The target is an IrrE N-terminal-like domain-containing protein from Limosilactobacillus.

Target sequence: MDVHNIVKQLNISVHYIDMEKPGYATISADKQLKFVFVSNRYPARVQKVTLIHELEHIAKQSGQTALYNATVSARLKMESEINRCVVYELVDDYIKHTGIEPENINYVDFMQLNYISSDYELVVKKTIKNYK

Starting antibody Fv, with VH and VL each numbered sequentially: VH: QVQLKESGPGLVAPSQSLSITCTVSGFSLTIYEVHWVRQPPGKGLEWLGVIWPDGDTNYNSALMSRLSINRDNSKSQVFLKLNSLQTDDTAIYYCARTRSYDTDGLGYWGQGTLVTVSA VL: DIQMTQSPASLSASVGETVTITCRASENVGRNLAWYQHKQGKSPQLLVYNANNLAEGVPSRFSGSGSGTQFSLKINSLQPEDFGSYYCQHENYESATFGGGTKLEIK

This is the structural model for those sequences.
């Protein structure tokens, strides 16, 4: 995904600030100024996800259909790159760092800690169950 | 075991292009981003750029016109390319990965490879 | 672009002393600040992440503090292996900027 081109074409100012919400987007009343604020309280990976979501909102509000589709495509690409191999590596890392036996893993807690979409619940449960 | 290893050309002439390969093991490039960092002789560490799991890249703004980062996920390799080399591009080049999936901080580093740009 | 200013640029100290290295960000970076040790001929080693979290295997004589624009790395009871260079680093999605470094030398 070309986040840089989307930001430039939408004429958005991106700011990383100390705030509680993960992200916030605003457009001035005259629609001349567009801002995205990303919380610096989160790791850079979370900031990336947040920025893409906020760009999607602005692209939709601005009627820029091609740019909106590009941001949706980028978001779906990030989500689709999680697969059984990715989930296995995350489960393996979790077990190695915590020492928890696979049968004792709370998959809900695991998914929340690793920012895994609920759409992957079945993949996660099967991966934990089949962990060697 | 997480490992990164740089492989570069050693000596390169000015105006040419530099290509360095970072080969990784113990983790997937579809999960973890990889950073490039260099250190010129007698100077400090300089961040060059990052390639994210989805293939997105960010670059040091001072170098972005000459710099590109690419990868081959099936070979577990990340490639750094720096064009229009100058003698002040002489440095030890490192690739690095974050300490864990859910934090910042570059916890794993390659051994580094020295690249000398000289006529 | 966010600039990271380290001080001092160099520091001489004896084994057993306590030293403090500071890092100032040009704007509020929250706790997005890491510290590294870099000895000549070696790869950099992460010491502290998220301003005050000690990385795995790093001795407890190292500690980080601060948030916003002002950060410190403290090294208690210096050991011979602690001499070398130290760097702070700010990281966000767009960049991962290092400070200029502090060279810690034996007195």
């Amino acid at each position: 995904m070309d986040v840089h081109n989307i930001v430039k074409q939408l004429n958005i100012s991106v700011h990383y600030i100390d705030m509680e919400k993960p992200g916030y987007a605003t457009i001035s009343a005259d629609k001349q100024l567009k801002f995205v604020f990303v919380s610096n309280r989160y790791p850079a990976r979370v900031q990336k996800v947040t920025l893409i979501h906020e760009l999607e909102h602005i692209a939709k509000q601005s009627g820029q259909t091609a740019l909106y589709n590009a941001t949706v495509s980028a978001r779906l690409k990030m989500e689709s790159e999680i697969n059984r191999c990715v989930v296995y590596e995350l489960v393996d890392d979790y077990i190695k760092h915590t020492g928890i036996e696979p049968e004792n893993i709370n998959y809900v807690d695991f998914m929340q800690l690793n920012y895994i979409s609920s759409d992957y619940e079945l993949v996660v449960k099967k991966t934990i169950k089949n962990y060697k | 075991q997480v490992q990164l290893k740089e492989s570069g050309p050693g000596l390169v002439a000015p105006s040419q292009s530099l290509s360095i390969t970072c080969t990784v093991s113990g983790f997937s490039l579809t999960i973890y981003e990889v950073h490039w960092v260099r250190q010129p002789p007698g100077k400090g560490l300089e961040w060059l750029g990052v390639i994210w799991p989805d293939g997105d890249t960010n670059y040091n703004s001072a170098l972005m016109s000459r710099l590109s980062i690419n990868r081959d996920n099936s070979k577990s390799q990340v490639f750094l390319k720096l064009n229009s080399l100058q003698t002040d591009d002489t440095a030890i080049y490192y690739c690095a990965r974050t300490r864990s999936y859910d934090t910042d901080g570059l916890g794993y580093w390659g051994q580094g490879t020295l690249v000398t740009v000289s006529a | 672009d966010i600039q990271m200013t380290q001080s001092p640029a160099s520091l001489s100290a004896s084994v057993g002393e306590t030293v403090t290295i500071t890092c100032r960000a040009s704007e509020n970076v929250g706790r997005n600040l890491a510290w590294y040790q870099h000895k000549q001929g070696k790869s950099p080693q992460l010491l502290v992440y998220n301003a005050n979290n000690l990385a795995e295997g790093v001795p407890s004589r190292f500690s980080g503090s601060g948030s916003g624009t002002q950060f410190s790395l403290k090294i208690n009871s210096l050991q011979p292996e602690d001499f070398g260079s130290y760097y702070c680093q700010h990281e966000n999605y767009e960049s991962a900027t290092f400070g200029g470094g502090t060279k810690l030398e034996i007195k």

All structures and binding effects here are model predictions, so experiments might show something different.

What consequence does VH D54S + VL G30D have for binding to the target?

Result: Predicted binding becomes much weaker, so the starting design remains the running best. VH Asp54 forms a salt bridge with target Lys48, which serine cannot replace, while VL Gly30 gains a charged side chain near target Asn40. Either change could matter, but the mutant has no reliable pose to inspect.

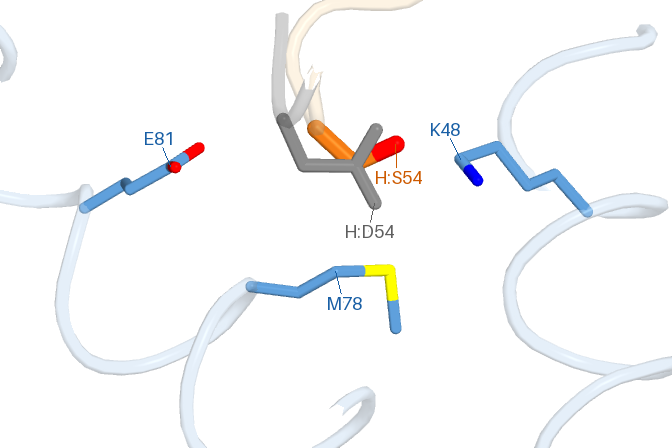
VH D54S is overlaid on the earlier pose, with the old side chain gray, the new one orange, and target Lys48, Met78 and Glu81 blue. In every panel, a dashed line is a polar contact in that particular model; only those that persist from model to model count as bonds in the text.

Would VL E27T + VL Y93H help or hurt the interaction?

Result: It is predicted to hurt badly. VL Tyr93 rests against target Gln47, Lys48 and Leu51, and histidine keeps these contacts while adding a hydrogen bond to target Tyr16. VL Thr27 gives up only a marginal contact. Hydrogen bonds lost elsewhere, to target His4, Gln47 and Lys77, may better explain the decline.

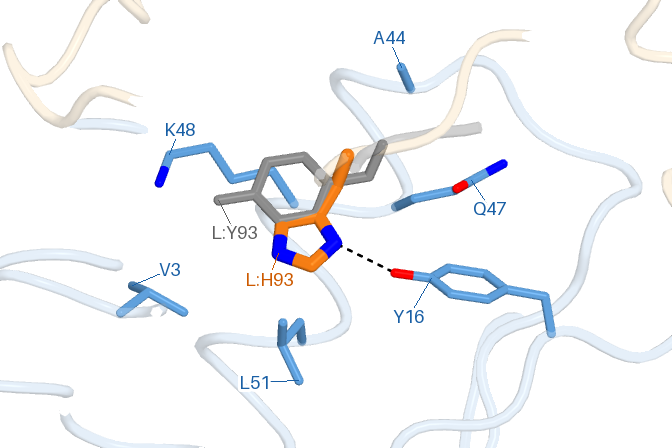
VL Y93H is shown with target Tyr16, Gln47, Lys48 and Leu51.

Which binds more tightly, the VH N58D + VL Y93R mutant or the running best?

Result: The running best, by a wide predicted margin. VL Arg93 puts a positive charge beside target Lys48, a likely source of repulsion, and loses the backbone hydrogen bond to target Gln47. VH Asp58 also drops asparagine's hydrogen bond to target His4.

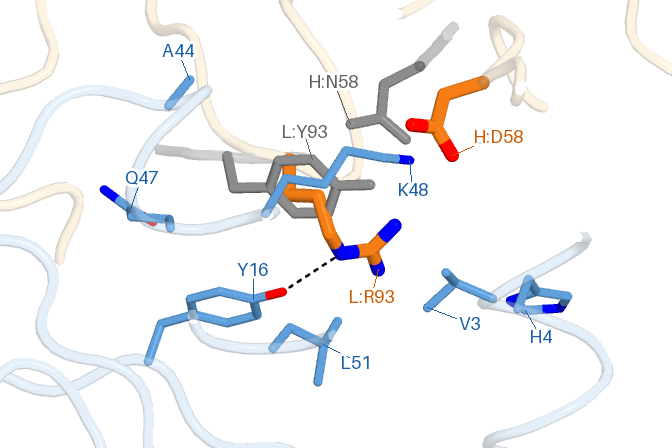
VH N58D + VL Y93R is shown with target His4, Gln47 and Lys48.

What does VL V29G + VL Y93W do to binding?

Result: Modelled binding weakens. VL Trp93 retains tyrosine's contacts and also reaches target Val3, His4 and Tyr16, so a broader footprint does not guarantee a gain. VL position 29 only grazes target Asn40 either way, though glycine might loosen its loop.

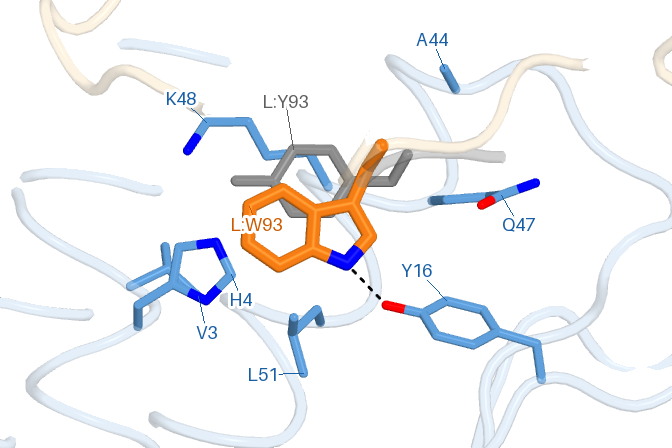
VL Y93W is shown with target Val3, His4, Tyr16 and Lys48.

Would VH D104N + VL N92Q + VL Y93S help or hurt?

Result: Neither, really; predicted binding is about the same, and the running best stays. VH Asn104 and VL Gln92 preserve their predecessors' contacts. The small VL Ser93 no longer reaches target Leu51, but keeps the backbone bond to target Gln47 and hydrogen-bonds to target Tyr16. Elsewhere, new VH contacts may offset losses that include the VH Asp54 salt bridge.

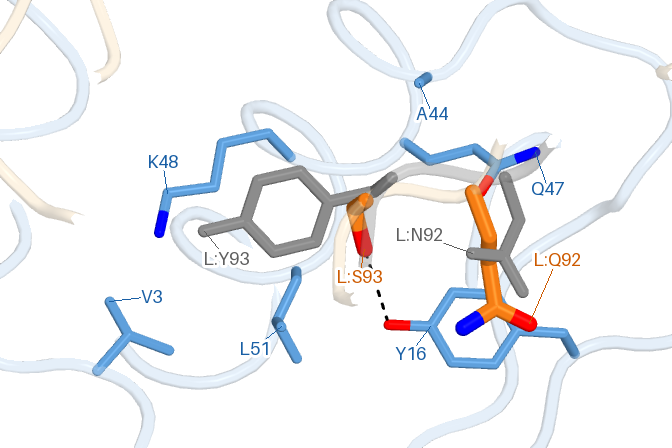
VL N92Q + VL Y93S is shown with target Tyr16, Gln47 and Leu51.

Compare VH E33Q + VH D54H + VL V29S with the running best: which binds more tightly?

Result: The running best is predicted to bind far more tightly. The mutant removes the acids that pair with target Arg45 and Lys48, from VH positions 33 and 54 respectively, and makes the peripheral VL Val29 polar. Lost charge pairing is a plausible cause, although no dependable pose emerges.

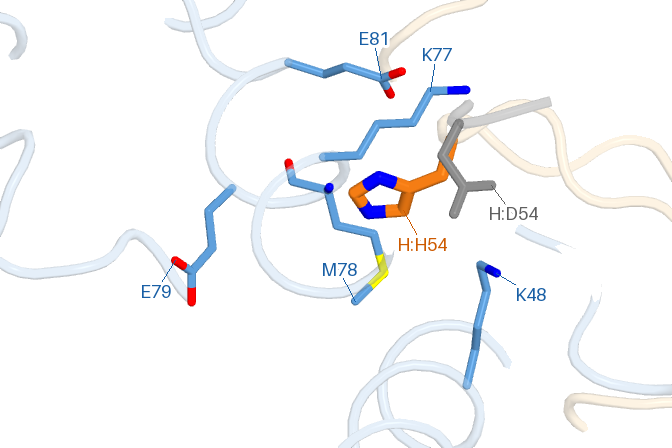
VH D54H is overlaid on the earlier pose near target Lys48, Lys77, Met78 and Glu81.

How does VH N58S + VL N92I + VL E94L affect binding?

Result: Computed binding becomes much weaker. VL Glu94 hydrogen-bonds to target Tyr16, which leucine's side chain cannot do; it lies against target His4 instead. The shorter VH Ser58 loses the hydrogen bond to that histidine, while VL Ile92 still touches target Tyr16. The missing polar links may account for the loss.

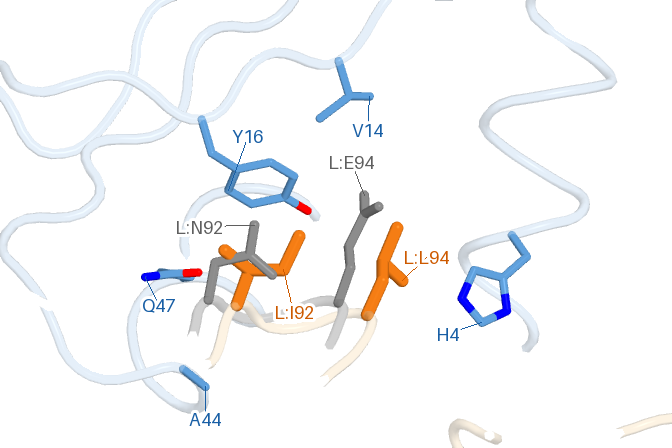
VL N92I + VL E94L is shown with target His4, Val14 and Tyr16.

Does VH Y32E + VH E33Y + VL E91M help or hurt the interaction?

Result: It is expected to hurt greatly. In the running best, VH Tyr32 brushes target Arg45, VH Glu33 forms a salt bridge with it, and VL Glu91 meets target Ala44. Moving the acid one position along apparently fails to compensate, but the mutant cannot be placed with confidence.

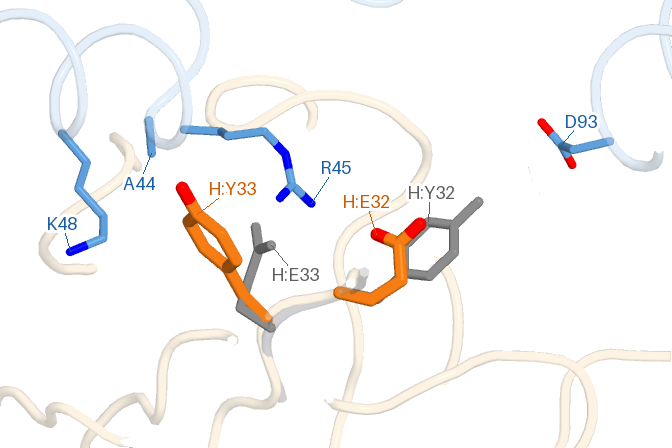
VH Y32E + VH E33Y is overlaid on the earlier pose near target Ala44, Arg45 and Asp93.

Which is the tighter binder, VH W52V + VH D54K or the running best?

Result: Predictions strongly favor the running best. VH Trp52 covers target Ala44, Arg45 and Lys48, a surface valine is probably too small to span, and VH Lys54 reverses the charge facing target Lys48. Neither new residue holds a stable contact, and the antibody adopts a different pose.

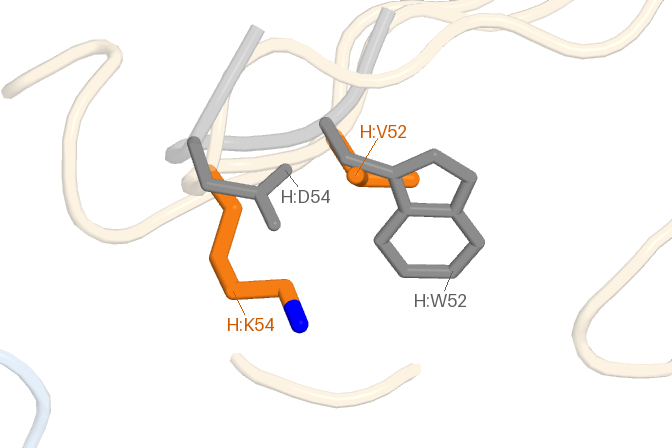
VH W52V + VH D54K is shown with the old binder overlaid on the new pose and no target residue near enough to draw.

What consequence does VH Y101Q + VL G30V + VL N92F have for binding?

Result: Predicted binding falls sharply. The substitutions remove the VH Tyr101 ring beside target Arg45 and add hydrophobic bulk in VL near target Asn40 and Tyr16. Without a trustworthy pose, the cause remains unclear.

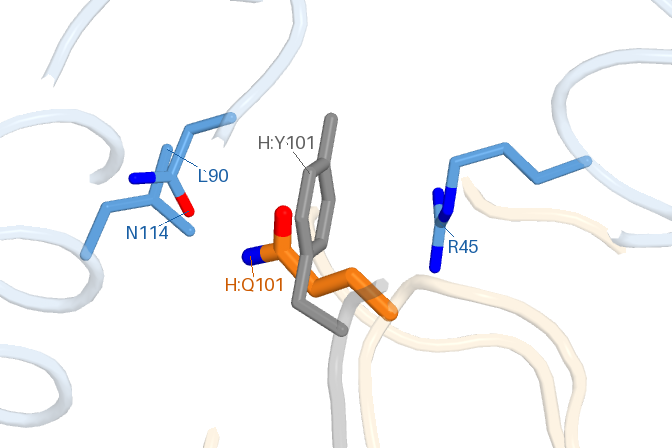
VH Y101Q is overlaid on the earlier pose near target Arg45, Leu90 and Asn114.

Would VH S28Y + VL N32Q help or hurt?

Result: It is predicted to help, and this mutant becomes the running best. VH Tyr28 reaches target Glu89, whereas serine has no lasting contact. The longer VL Gln32 keeps the hydrogen bond to target Gln47, rests against target Asn40, and bonds to the target backbone at Tyr42 instead of Asn40. Extra reach at either site could supply the gain.

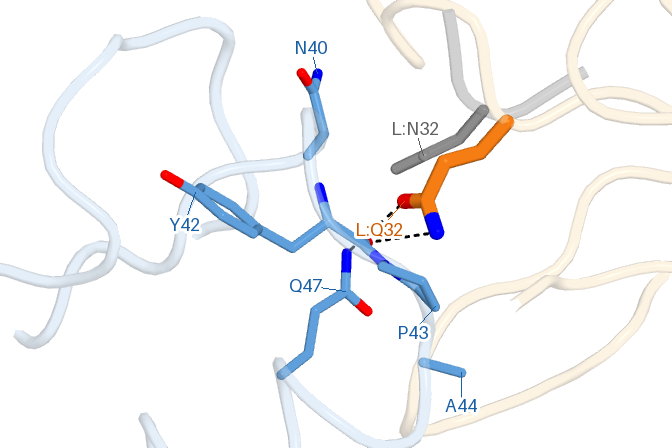
VL N32Q is shown with target Asn40, Tyr42 and Gln47.

Compare VH I31S + VH D102S + VH T103S with the running best: which binds more tightly?

Result: The mutant, by a large predicted margin, making it the new running best. VH Asp102 only skims the target, whereas serine settles against target Pro43 and hydrogen-bonds to target Asp93. Removing a negative charge may let the loop approach this acidic helix. VH Ser31 gives up contacts with target Arg45 and Val86, and VH position 103 stays marginal. The pose shifts and the VH Glu33 salt bridge is lost, so the gain may reflect the whole rearrangement.

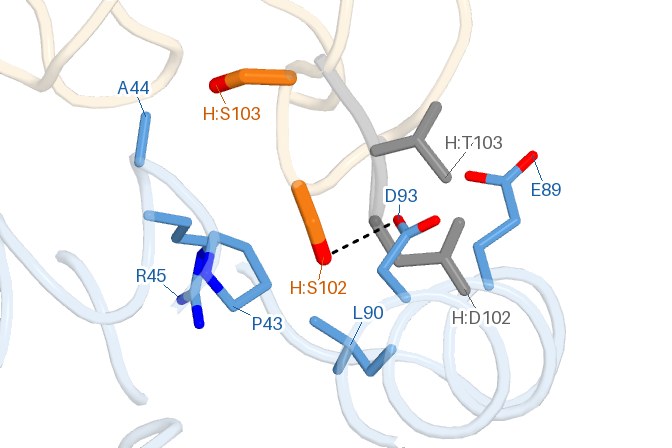
VH D102S + VH T103S is shown near target Pro43, Arg45 and Asp93, with the old binder overlaid on the new pose.

What does VH Y101P + VH S102F do to binding?

Result: Modelled binding becomes much weaker. In the running best, VH Tyr101 hydrogen-bonds to target Arg45 and Glu81 and lies against target Ile82, Val86 and Leu90. Proline has neither the aromatic ring nor the hydroxyl for that role. As the pose shifts, VH Phe102 takes over some hydrophobic contacts but loses serine's bond to target Asp93.

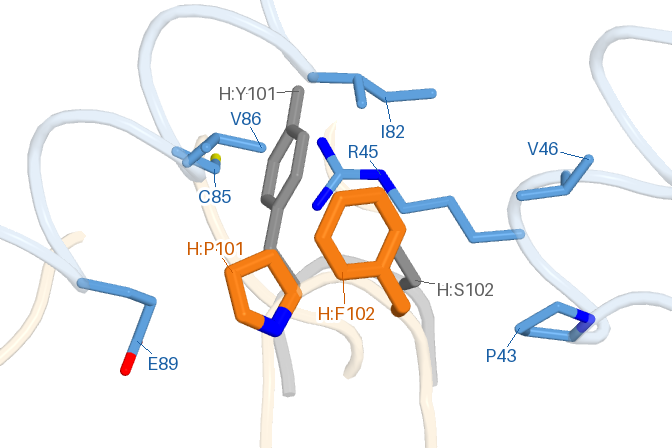
VH Y101P + VH S102F is shown near target Arg45, Ile82 and Val86, with the old binder overlaid on the new pose.

Would VH Y101P + VH S102F + VL V29I help or hurt?

Result: It is predicted to hurt, though less than the VH pair alone. The side-chain hydrogen bonds of VH Tyr101 and VH Ser102 disappear again. VL Ile29, like valine, scarcely meets target Asn40, so its own contacts do not explain the milder loss.

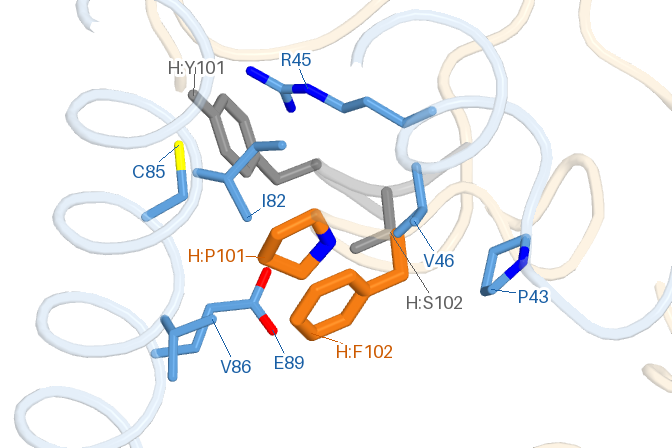
VH Y101P + VH S102F is shown with target Pro43, Val46, Cys85 and Val86.

Which binds more tightly, VH S31I + VH P53N + VL N50D or the running best?

Result: The running best is expected to. The mutant binds in a different pose: VL position 50 leaves target Lys96 and His97 for a salt bridge with target Lys48, and VH position 53 moves from target Glu81 to Asp2. The restored VH Ile31 finds no stable partner. The new contacts apparently do not make up for the old arrangement.

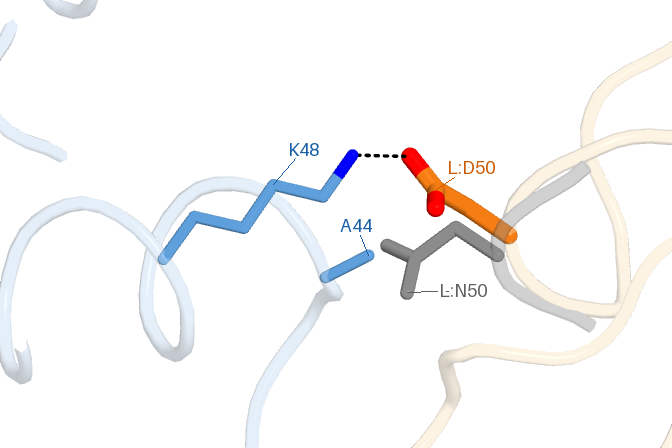
VL N50D is shown near target Ala44 and Lys48, with the old binder overlaid on the new pose.

How does VH T30V + VL G30T + VL Y49R affect binding?

Result: Predicted binding becomes much weaker. The framework residue VL Tyr49 hydrogen-bonds to target Lys96, which arginine might repel. VH Thr30 and VL Gly30 hardly touch the target, though replacing glycine could strain its loop. No reliable pose is available to test either idea.

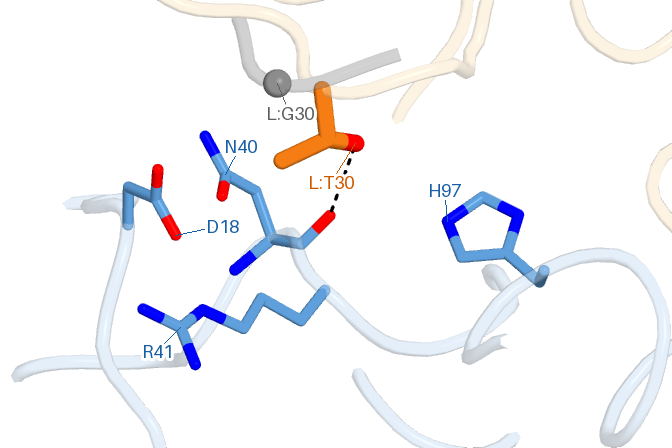
VL G30T is shown with target Asp18, Asn40, Arg41 and His97.

Which design comes out best overall?

It carries VH S28Y + VH I31S + VH D102S + VH T103S + VL N32Q, and is predicted to bind far better than the start, with a confidently modelled interface.

Final sequence: VH: QVQLKESGPGLVAPSQSLSITCTVSGFYLTSYEVHWVRQPPGKGLEWLGVIWPDGDTNYNSALMSRLSINRDNSKSQVFLKLNSLQTDDTAIYYCARTRSYSSDGLGYWGQGTLVTVSA VL: DIQMTQSPASLSASVGETVTITCRASENVGRQLAWYQHKQGKSPQLLVYNANNLAEGVPSRFSGSGSGTQFSLKINSLQPEDFGSYYCQHENYESATFGGGTKLEIK

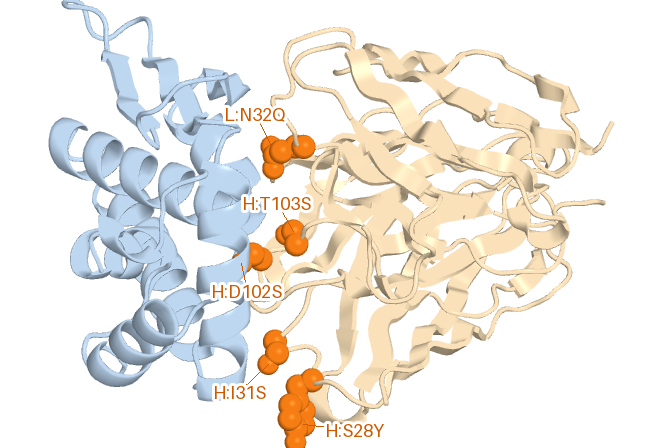
The final complex shows the target in pale blue and the binder in pale orange, with side chains that differ from the start as orange spheres.

What does this target want from a binder?

The predictions favor a broad aromatic at VH Trp52 over target Ala44, Arg45 and Lys48, with the acids VH Asp54 and VH Asp56 beside that lysine. Along the target helix bearing Glu89 and Asp93, they favor VH Tyr101 for both packing and hydrogen bonding, small neutral polar neighbors such as VH Ser102, and the positive VH Arg99.

On the VL side, the favored design has Gln32 bonding to target Tyr42 and Gln47, Glu94 to target Tyr16, and Tyr49 and Asn50 to target Lys96. VL Tyr93 covers target Lys48 and Leu51, although serine is tolerated there in one combination.

Because the substitutions come in groups, individual warnings are tentative. The predictions argue against placing positive charge beside target Lys48 or Lys96, removing the aromatic rings at VH positions 52 and 101, replacing VL Gly30, or trading the hydrogen bonds of VH Ser102 and VL Glu94 for hydrophobic bulk.